# Side-chain replacements in a minibinder against a PadR-domain protein

The site posed a mixed chemical problem: a binder had to cover nonpolar helical surface while accommodating glutamines, arginines and exposed backbone groups that would otherwise hydrogen-bond with water. The target was a bacterial transcription regulator PadR N-terminal domain-containing protein, and the binder was a three-helix minibinder of 67 residues. All structures and binding outcomes here were computed, not measured.

Target sequence: MTTVANATLGQFEQVVLTAILALGDGAYGVTIHAKVEELSRPRKVVLGAVYATLDRMEDKGLVTSWMTDPTPERGGRAKRCFRLEQSGELALRDAATTAKRICDAIEQQWGVGIWNDSAIA

Starting binder sequence: SNSEEKAKQAKEYADYFTLNGYIFLSVKQLEKVVKAFEKFAKEGPGAEYAKKAVKLLKEIVEDRKAH

Computed backbone of the complex, before any changes:
């Protein structure tokens, strides 16, 4: 019984990794959450789910984090910033390849084949 | 059988794209996926999954074109 939750969490990890990549140097919790919501629009995304996913991915070695210390620019709040590790980049590239492969399969098998079968009748 | 396999595959692809797969696709690519699902949604095993996917994916396409 592999749960849909496990597959969904893997897919949500893909969204979070994409957000981090898109943000570059500006990737910390608040900005990551905002980007995840933008990518997932019109779906809403719970901030806590983003933080939980970030922690899990760091435990897996997909991302690494650090505080904005040693010198926050205005002496303000330390922020926990994230970047993709090499394994995270590779995992994301594999996910994107899978998306493209599924898209091609649908066009080849479901779109073209369905229409083409009808055309001969 | 073949019909049961087609329905299962349609469900898997519909779930994949509506959950998060769309984030890897351009608007043009998404429109192609929607058209494939629209054709599949007309009849056959798994059509209900394709109909649901079309509804959700069209909303995403329209949102992206507006923004």
């Amino acid at each position: 019984m592999t749960t849909v939750a496990n597959a969904t969490l893997g897919q949500f990890e893909q969204v979070v990794l994409t957000a981090i990549l898109a943000l570059g140097d500006g990737a910390y919790g608040v900005t990551i959450h905002a980007k995840v919501e933008e990518l997932s629009r019109p779906r809403k995304v719970v901030l806590g789910a983003v933080y939980a996913t970030l922690d899990r991915m760091e435990d897996k070695g997909l991302v690494t984090s650090w505080m904005t210390d040693p010198t926050p620019e205005r002496g303000g709040r330390a922020k926990r910033c994230f970047r993709l590790e090499q394994s995270g980049e590779l995992a994301l590239r594999d996910a994107a390849t899978t998306a493209k492969r599924i898209c091609d399969a649908i066009e080849q098998q479901w779109g073209v084949g369905i229409w083409n079968d009808s055309a001969i009748a | 059988s073949n019909s049961e396999e087609k329905a299962k595959q349609a469900k898997e692809y519909a779930d994949y794209f509506t959950l998060n797969g769309y984030i890897f696709l351009s608007v043009k690519q998404l429109e192609k996926v929607v058209k494939a699902f629209e054709k599949f949604a007309k009849e056959g095993p798994g059509a209900e999954y394709a109909k649901k996917a079309v509804k959700l994916l069209k909303e995403i396409v329209e949102d992206r074109k507006a923004h």

## The first helix and the adjoining loop

The first design combined F to Y at position 17 with I to F at position 23. In the starting binder, F17 of helix 1 lay against target I102, C103 and I106, and loop residue I23 met target V15 and L39. The variant was predicted to be a far weaker binder than the start. It could not be placed reliably on the target, though an added hydroxyl or extra bulk may have fitted these nonpolar patches poorly.

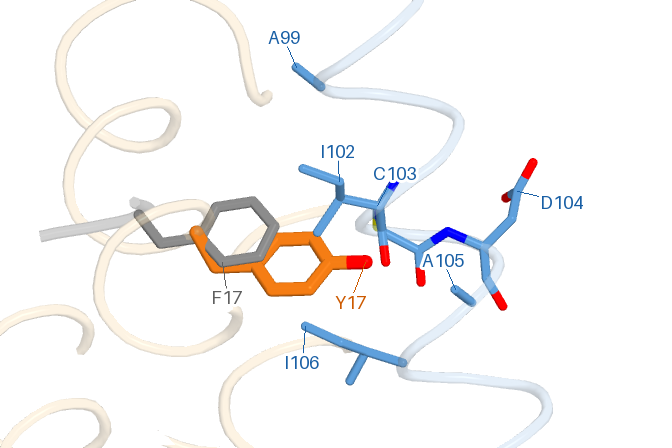
F to Y at position 17, overlaid on the earlier pose, with the old side chain gray, the new one orange and target residues including I102, C103 and I106 blue. Dashes in these pictures mark polar contacts in a single prediction; the text follows the consensus of the predictions, so the two can differ.

The next design paired N to S at position 20 with K to M at position 39. Binder N20 had touched target Q11 and hydrogen-bonded to Q14, while binder K39 only grazed target W115. Given these replacements, binding was expected to diminish relative to the start. No dependable pose emerged to explain why.

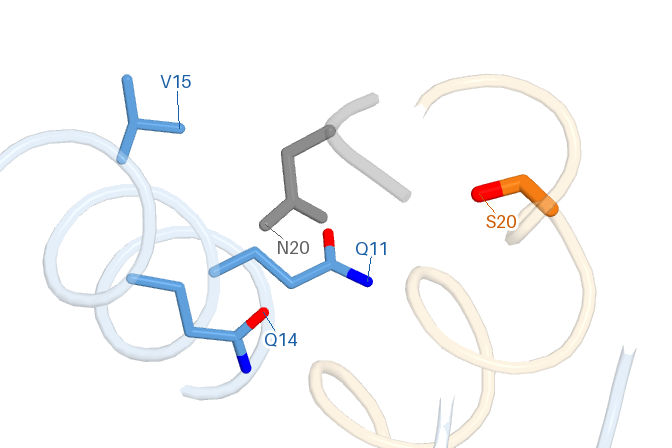
N to S at position 20, overlaid on the earlier pose beside target Q11, Q14 and V15.

L to N at position 19 was tried with V to L at position 33. Binder L19 had contacted target Q11 and bonded through its backbone to R43, and binder V33 had rested on target C103. The pair greatly improved predicted binding and was carried forward in the best design so far. Binder N19 kept the same contacts, whereas L33 shifted to target I114, and binder Q29 gained contact with I114 and a hydrogen bond to the target W115 backbone. Engaging this target loop may have outweighed packing lost at target L39, S40 and I106, but neither replacement was tested alone.

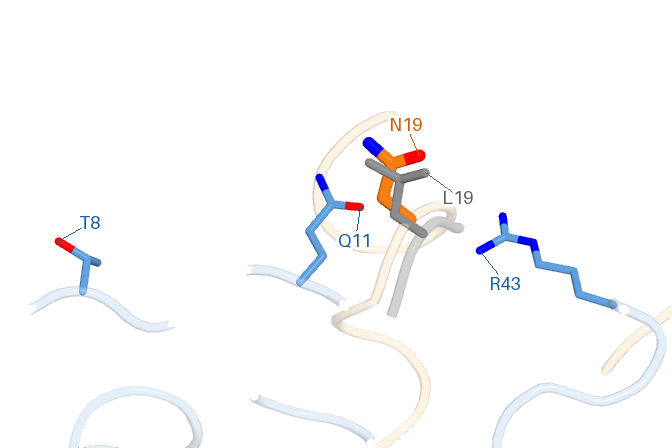
L to N at position 19, with target T8, Q11 and R43.

F to N at position 24 altered a binder loop residue that sat among target Q14, L92, A95, A96 and A99. Built from the best design so far, the variant was modelled as much the weaker binder. Asparagine only brushed target Q14, T18 and A99, and binder N20 lost its bond to Q14. A small polar amide probably could not fill the nonpolar space that the ring had occupied.

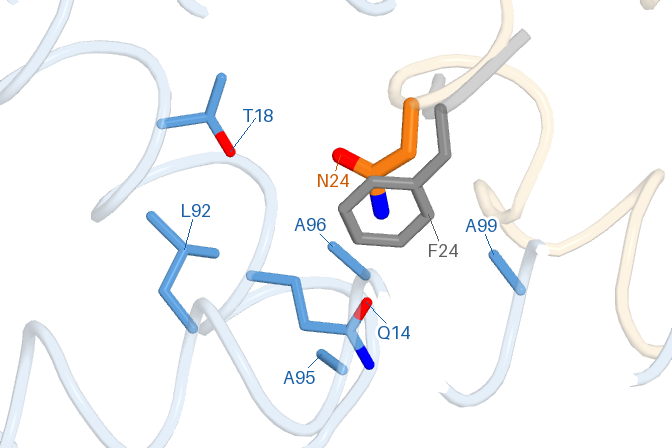
F to N at position 24, among target Q14, T18, L92, A95, A96 and A99.

Another design carried Q to H at position 9 and Y to L at position 13. Both original residues hydrogen-bonded to target Q109, and the tyrosine also covered target I102, I106 and W110. Expected binding fell far below that of the best design so far. The pose was uncertain, so loss of those bonds or of the ring's packing was only a possible cause.

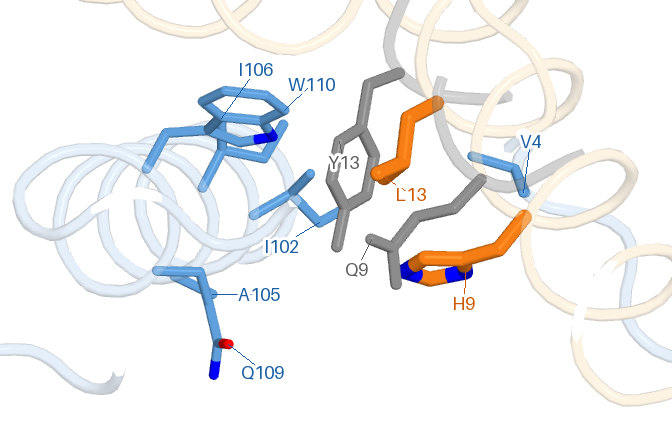
Y to L at position 13 and Q to H at position 9, with target I102, I106, Q109 and W110.

I to M at position 23 accompanied L to M at position 33. Binder I23 had touched target Q14 and V15, and binder L33 had touched target I114. These replacements sharply weakened predicted binding. Binder M23 additionally reached target T18, while M33 moved to target C103 and I106, and binder Q29 lost its bond to the target W115 backbone. A looser hold on that loop, or the cost of ordering flexible methionines, may have been responsible.

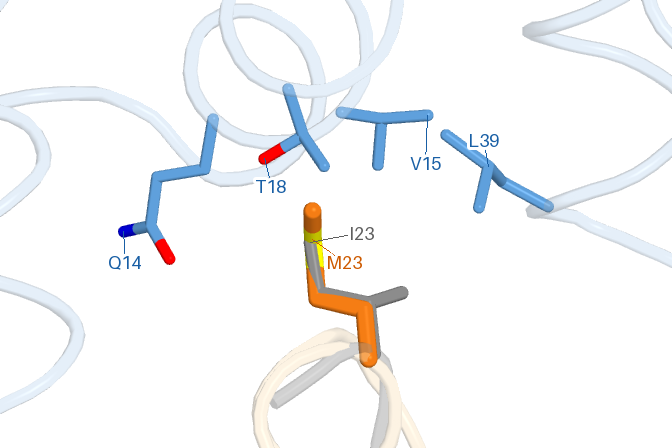
I to M at position 23, with target Q14, V15, T18 and L39.

## The target's arginine loop and glutamine patch

Y to L at position 13 was next combined with H to Q at position 67. Binder Y13 had engaged target I102, I106, Q109 and W110, and the binder's terminal H67 had leaned on target R41. Against the best design so far, this was predicted to be a far weaker binder. It had no reliable pose. Leucine at position 13 was common to this design and the earlier one with H9, which cast suspicion on it without isolating it.

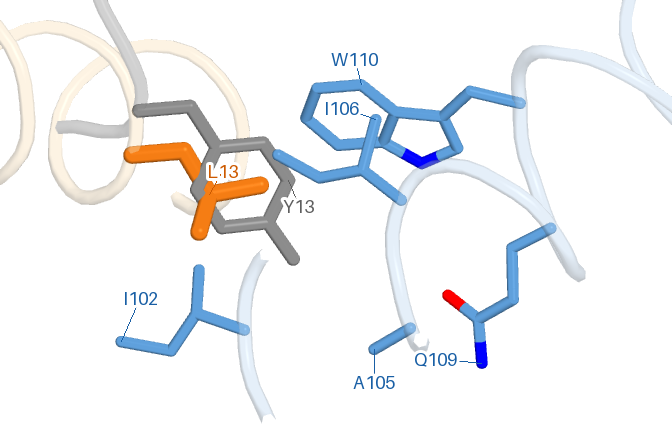
Y to L at position 13, with target I102, A105, I106, Q109 and W110.

In helix 3, I to R at position 60 came with D to P at position 63. Binder I60 had skimmed target R41 and P42, and binder D63 had formed a salt bridge with R41. With both changes, diminished binding was expected. The new arginine bonded to the target R41 backbone but lay near the like charge of target R43, and the proline made no salt bridge. Poorer charge pairing, perhaps with helix strain from proline, was a plausible cause.

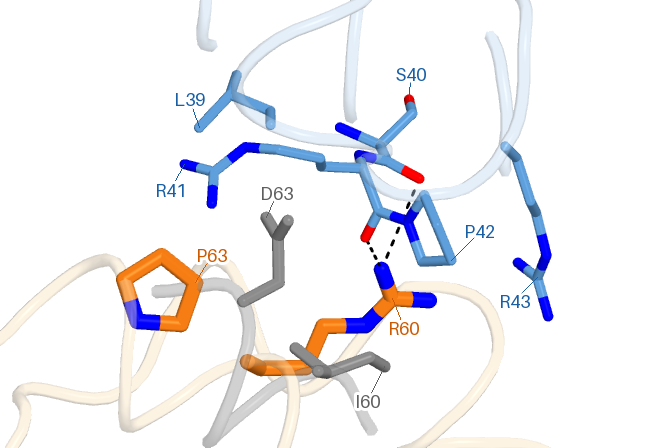
I to R at position 60 and D to P at position 63, beside target R41, P42 and R43.

N to G at position 20 was paired with F to P at position 40. Binder N20 had contacted target Q11 and bonded to Q14, and binder F40 had rested on target W110. The pair improved predicted binding, and both replacements were carried forward. Glycine scarcely reached Q11, and proline still met W110. Binder Y16 gained a backbone hydrogen bond to target Q11, binder Y22 bonded to the target L39 backbone, and binder F17 regained target I106, although H67 left target R41. The binder may have settled into a closer fit.

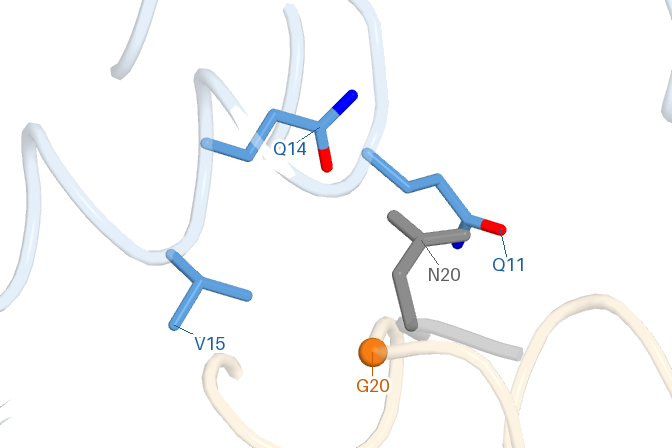
N to G at position 20, with target Q11, Q14 and V15.

## The target's helical face and its borders

Y to M at position 13 was made alone, where the ring had covered target I102, I106 and W110. Built from the new best design so far, the variant was computed to be the weaker binder. Methionine kept those neighbours and added target A105, but binder Q9 lost its bond to target Q109. Together with the leucine designs, this suggested that a flat aromatic side chain suited the patch better than an aliphatic one.

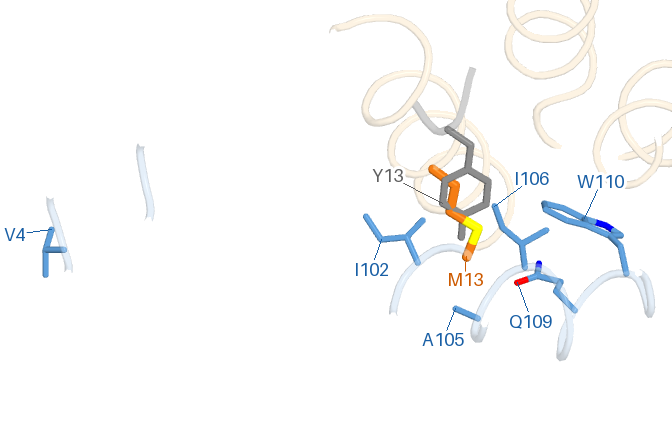
Y to M at position 13, with target I102, A105, I106, Q109 and W110.

G to N at position 20 restored the starting residue where glycine had made only faint contact with target Q11. Expected binding was essentially unaltered, and glycine was retained. Asparagine recovered its bond to target Q14, while the bonds from binder Y16 to target Q11 and from binder Y22 to target L39 disappeared, apparently an even trade. Because this design still held binder P40, the earlier gain probably came from the proline. It also seemed unlikely that losing the Q14 bond alone explained the serine design.

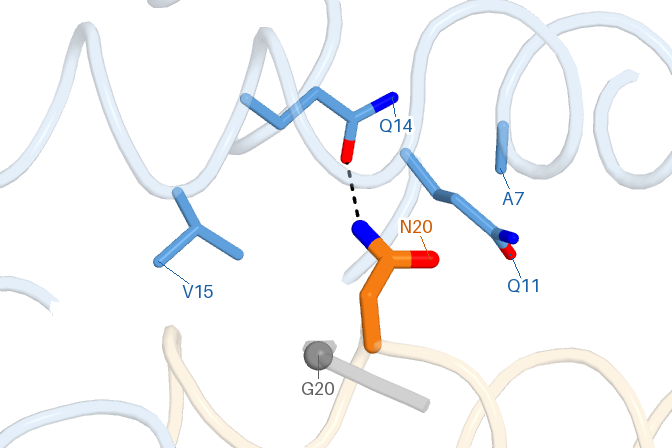
G to N at position 20, with target A7, Q11, Q14 and V15.

F to M at position 37 was combined with D to E at position 63. Binder F37 had lain against target W110, and binder D63 had paired with target R41. The replacements greatly weakened predicted binding. Methionine still touched W110 and glutamate kept the salt bridge, so the contacts did not explain the result.

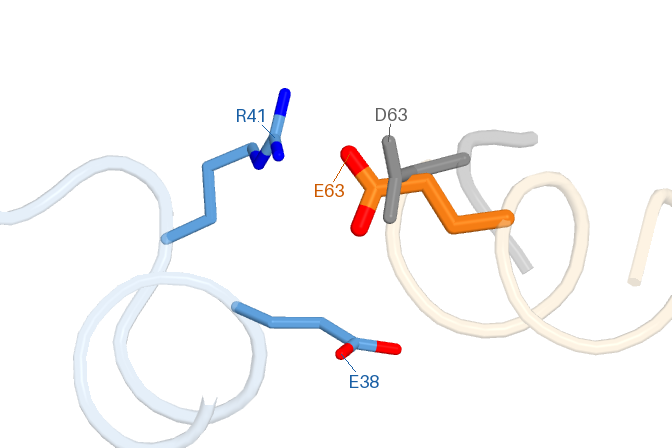
D to E at position 63, with target E38 and R41.

Y to H at position 16 changed a residue that packed against target Q11, A99 and I102, bonded to the A99 backbone and used its own backbone to bond to Q11. The variant was predicted to bind far more weakly than the best design so far. Histidine stayed against A99 and I102 but lost those bonds, and binder Q29 and L33 parted from target I114. The smaller ring probably could not reproduce tyrosine's reach across the site.

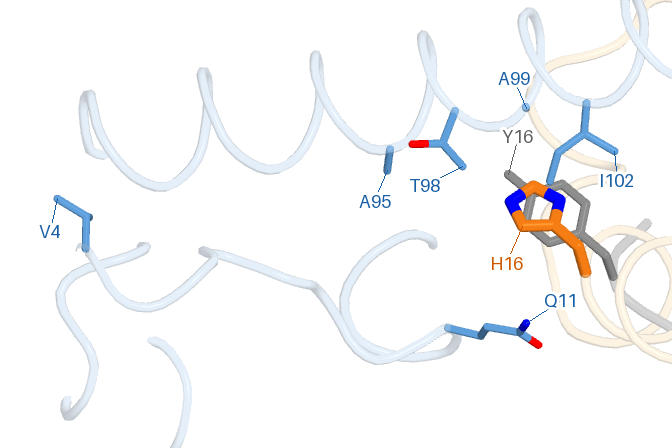
Y to H at position 16, with target Q11, T98, A99 and I102.

## Helices 3 and 2 against the target's loops

L to Y at position 56 changed a helix 3 residue that had rested on target P42. Given this replacement, binding was expected to improve, and the variant became the best design so far. Tyrosine both packed against target R43 and hydrogen-bonded to it, and binder H67 returned to target R41. The gain likely arose because tyrosine offered arginine a flat surface as well as a polar partner.

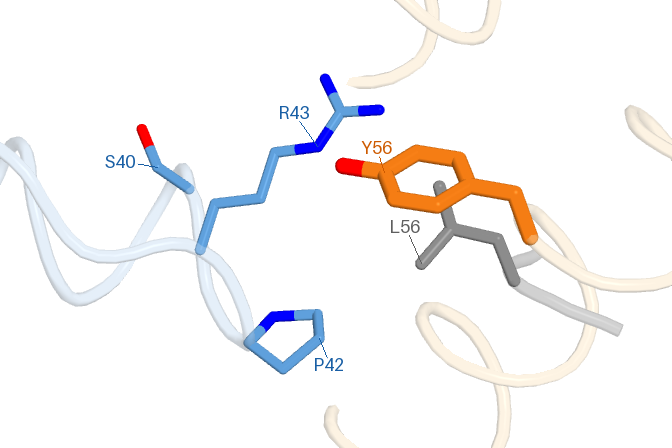
L to Y at position 56, with target S40, P42 and R43.

Y to N at position 56 was then tried with H to Q at position 67. The outgoing residues had engaged target R43 and R41, respectively. The pair weakened predicted binding. Binder Q67 added a hydrogen bond to R41, but binder N56 had no lasting target contact, and binder Q29 released target W115. Asparagine was probably too short to reach R43, although the two effects were not separated.

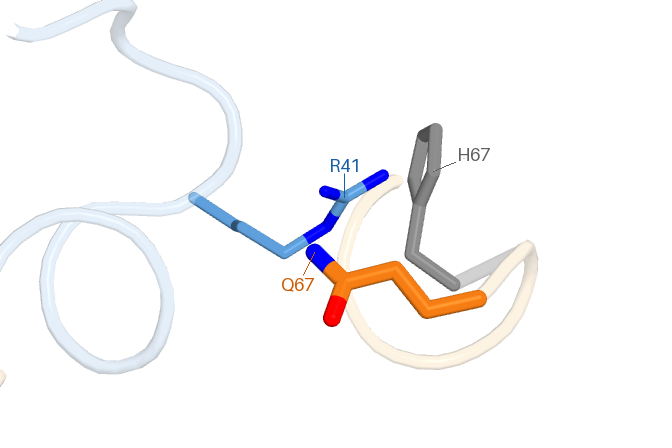
H to Q at position 67 beside target R41, with the old binder overlaid on the new pose.

Y to I at position 22 accompanied K to R at position 39. Binder Y22 had bonded to the target L39 backbone, while binder K39 had lightly touched target W110 and V112. Compared with the best design so far, this was modelled as the weaker binder. Arginine gained a bond to the W110 backbone, but isoleucine had no hydroxyl to keep the bond to L39. Bonds from binder Q29 to target W115 and from binder Y56 to target R43 also vanished, and the losses plausibly outweighed the gain.

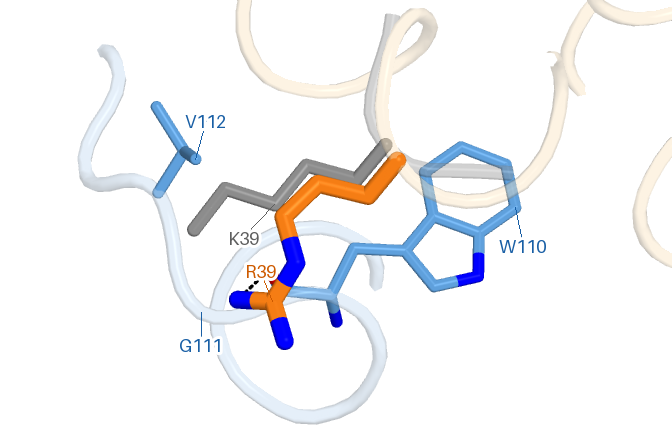
K to R at position 39, with target W110, G111 and V112.

In helix 2, A to I at position 36 came with F to T at position 37. Binder A36 had met target V112, and binder F37 had met target W110. With these replacements, greatly diminished binding was expected. Isoleucine lay against target I106 and W110, threonine made no consistent contact, and binder L25 and Q29 both lost target W115. Adding bulk at one position while removing a ring at the next may have displaced the helix, and both new residues were beta-branched, a shape that helices tend to disfavor.

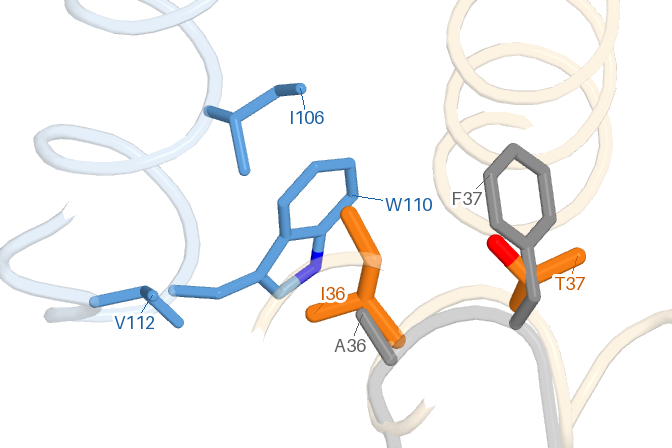
A to I at position 36 and F to T at position 37 near target I106, W110 and V112, with the old binder overlaid on the new pose.

## The whole interface

The highest-ranked design in the series differed from the start by L to N at position 19, N to G at position 20, V to L at position 33, F to P at position 40 and L to Y at position 56. Its interface was modelled with confidence, and its predicted binding was far stronger than that of the start.

Final binder sequence: SNSEEKAKQAKEYADYFTNGGYIFLSVKQLEKLVKAFEKPAKEGPGAEYAKKAVKYLKEIVEDRKAH

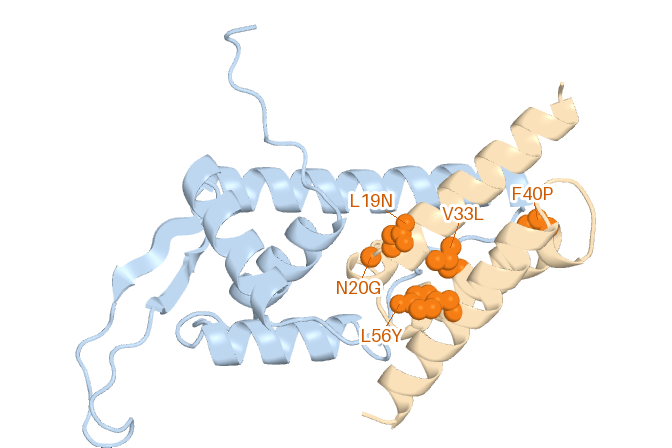
The whole final complex, with the target pale blue, the binder pale orange and side chains that differ from the start as orange spheres.

The predictions favored an aromatic core, with binder Y13, Y16, F17 and F24 covering the target's helical surface from L92 to W110. Single replacements supported the rings at positions 13, 16 and 24, whereas evidence for F17, and for I23 and F37 nearby, came only from pairs. Along the target's W110 to W115 stretch, the preferred binder had leucine at 33, a small alanine at 36, proline at 40 and Q29 bonding to the target backbone. At the polar rim, it placed Y56 against target R43, the acidic D63 against target R41 and the Y22 hydroxyl at the target L39 backbone. Position 20 accepted glycine or asparagine.

The predictions disfavored smaller or non-aromatic substitutes for the core rings, as well as the design that traded the salt bridge for a positive charge near the target's arginines. Added contacts alone were a poor guide, since several designs gained packing or a hydrogen bond and were still predicted to bind more weakly.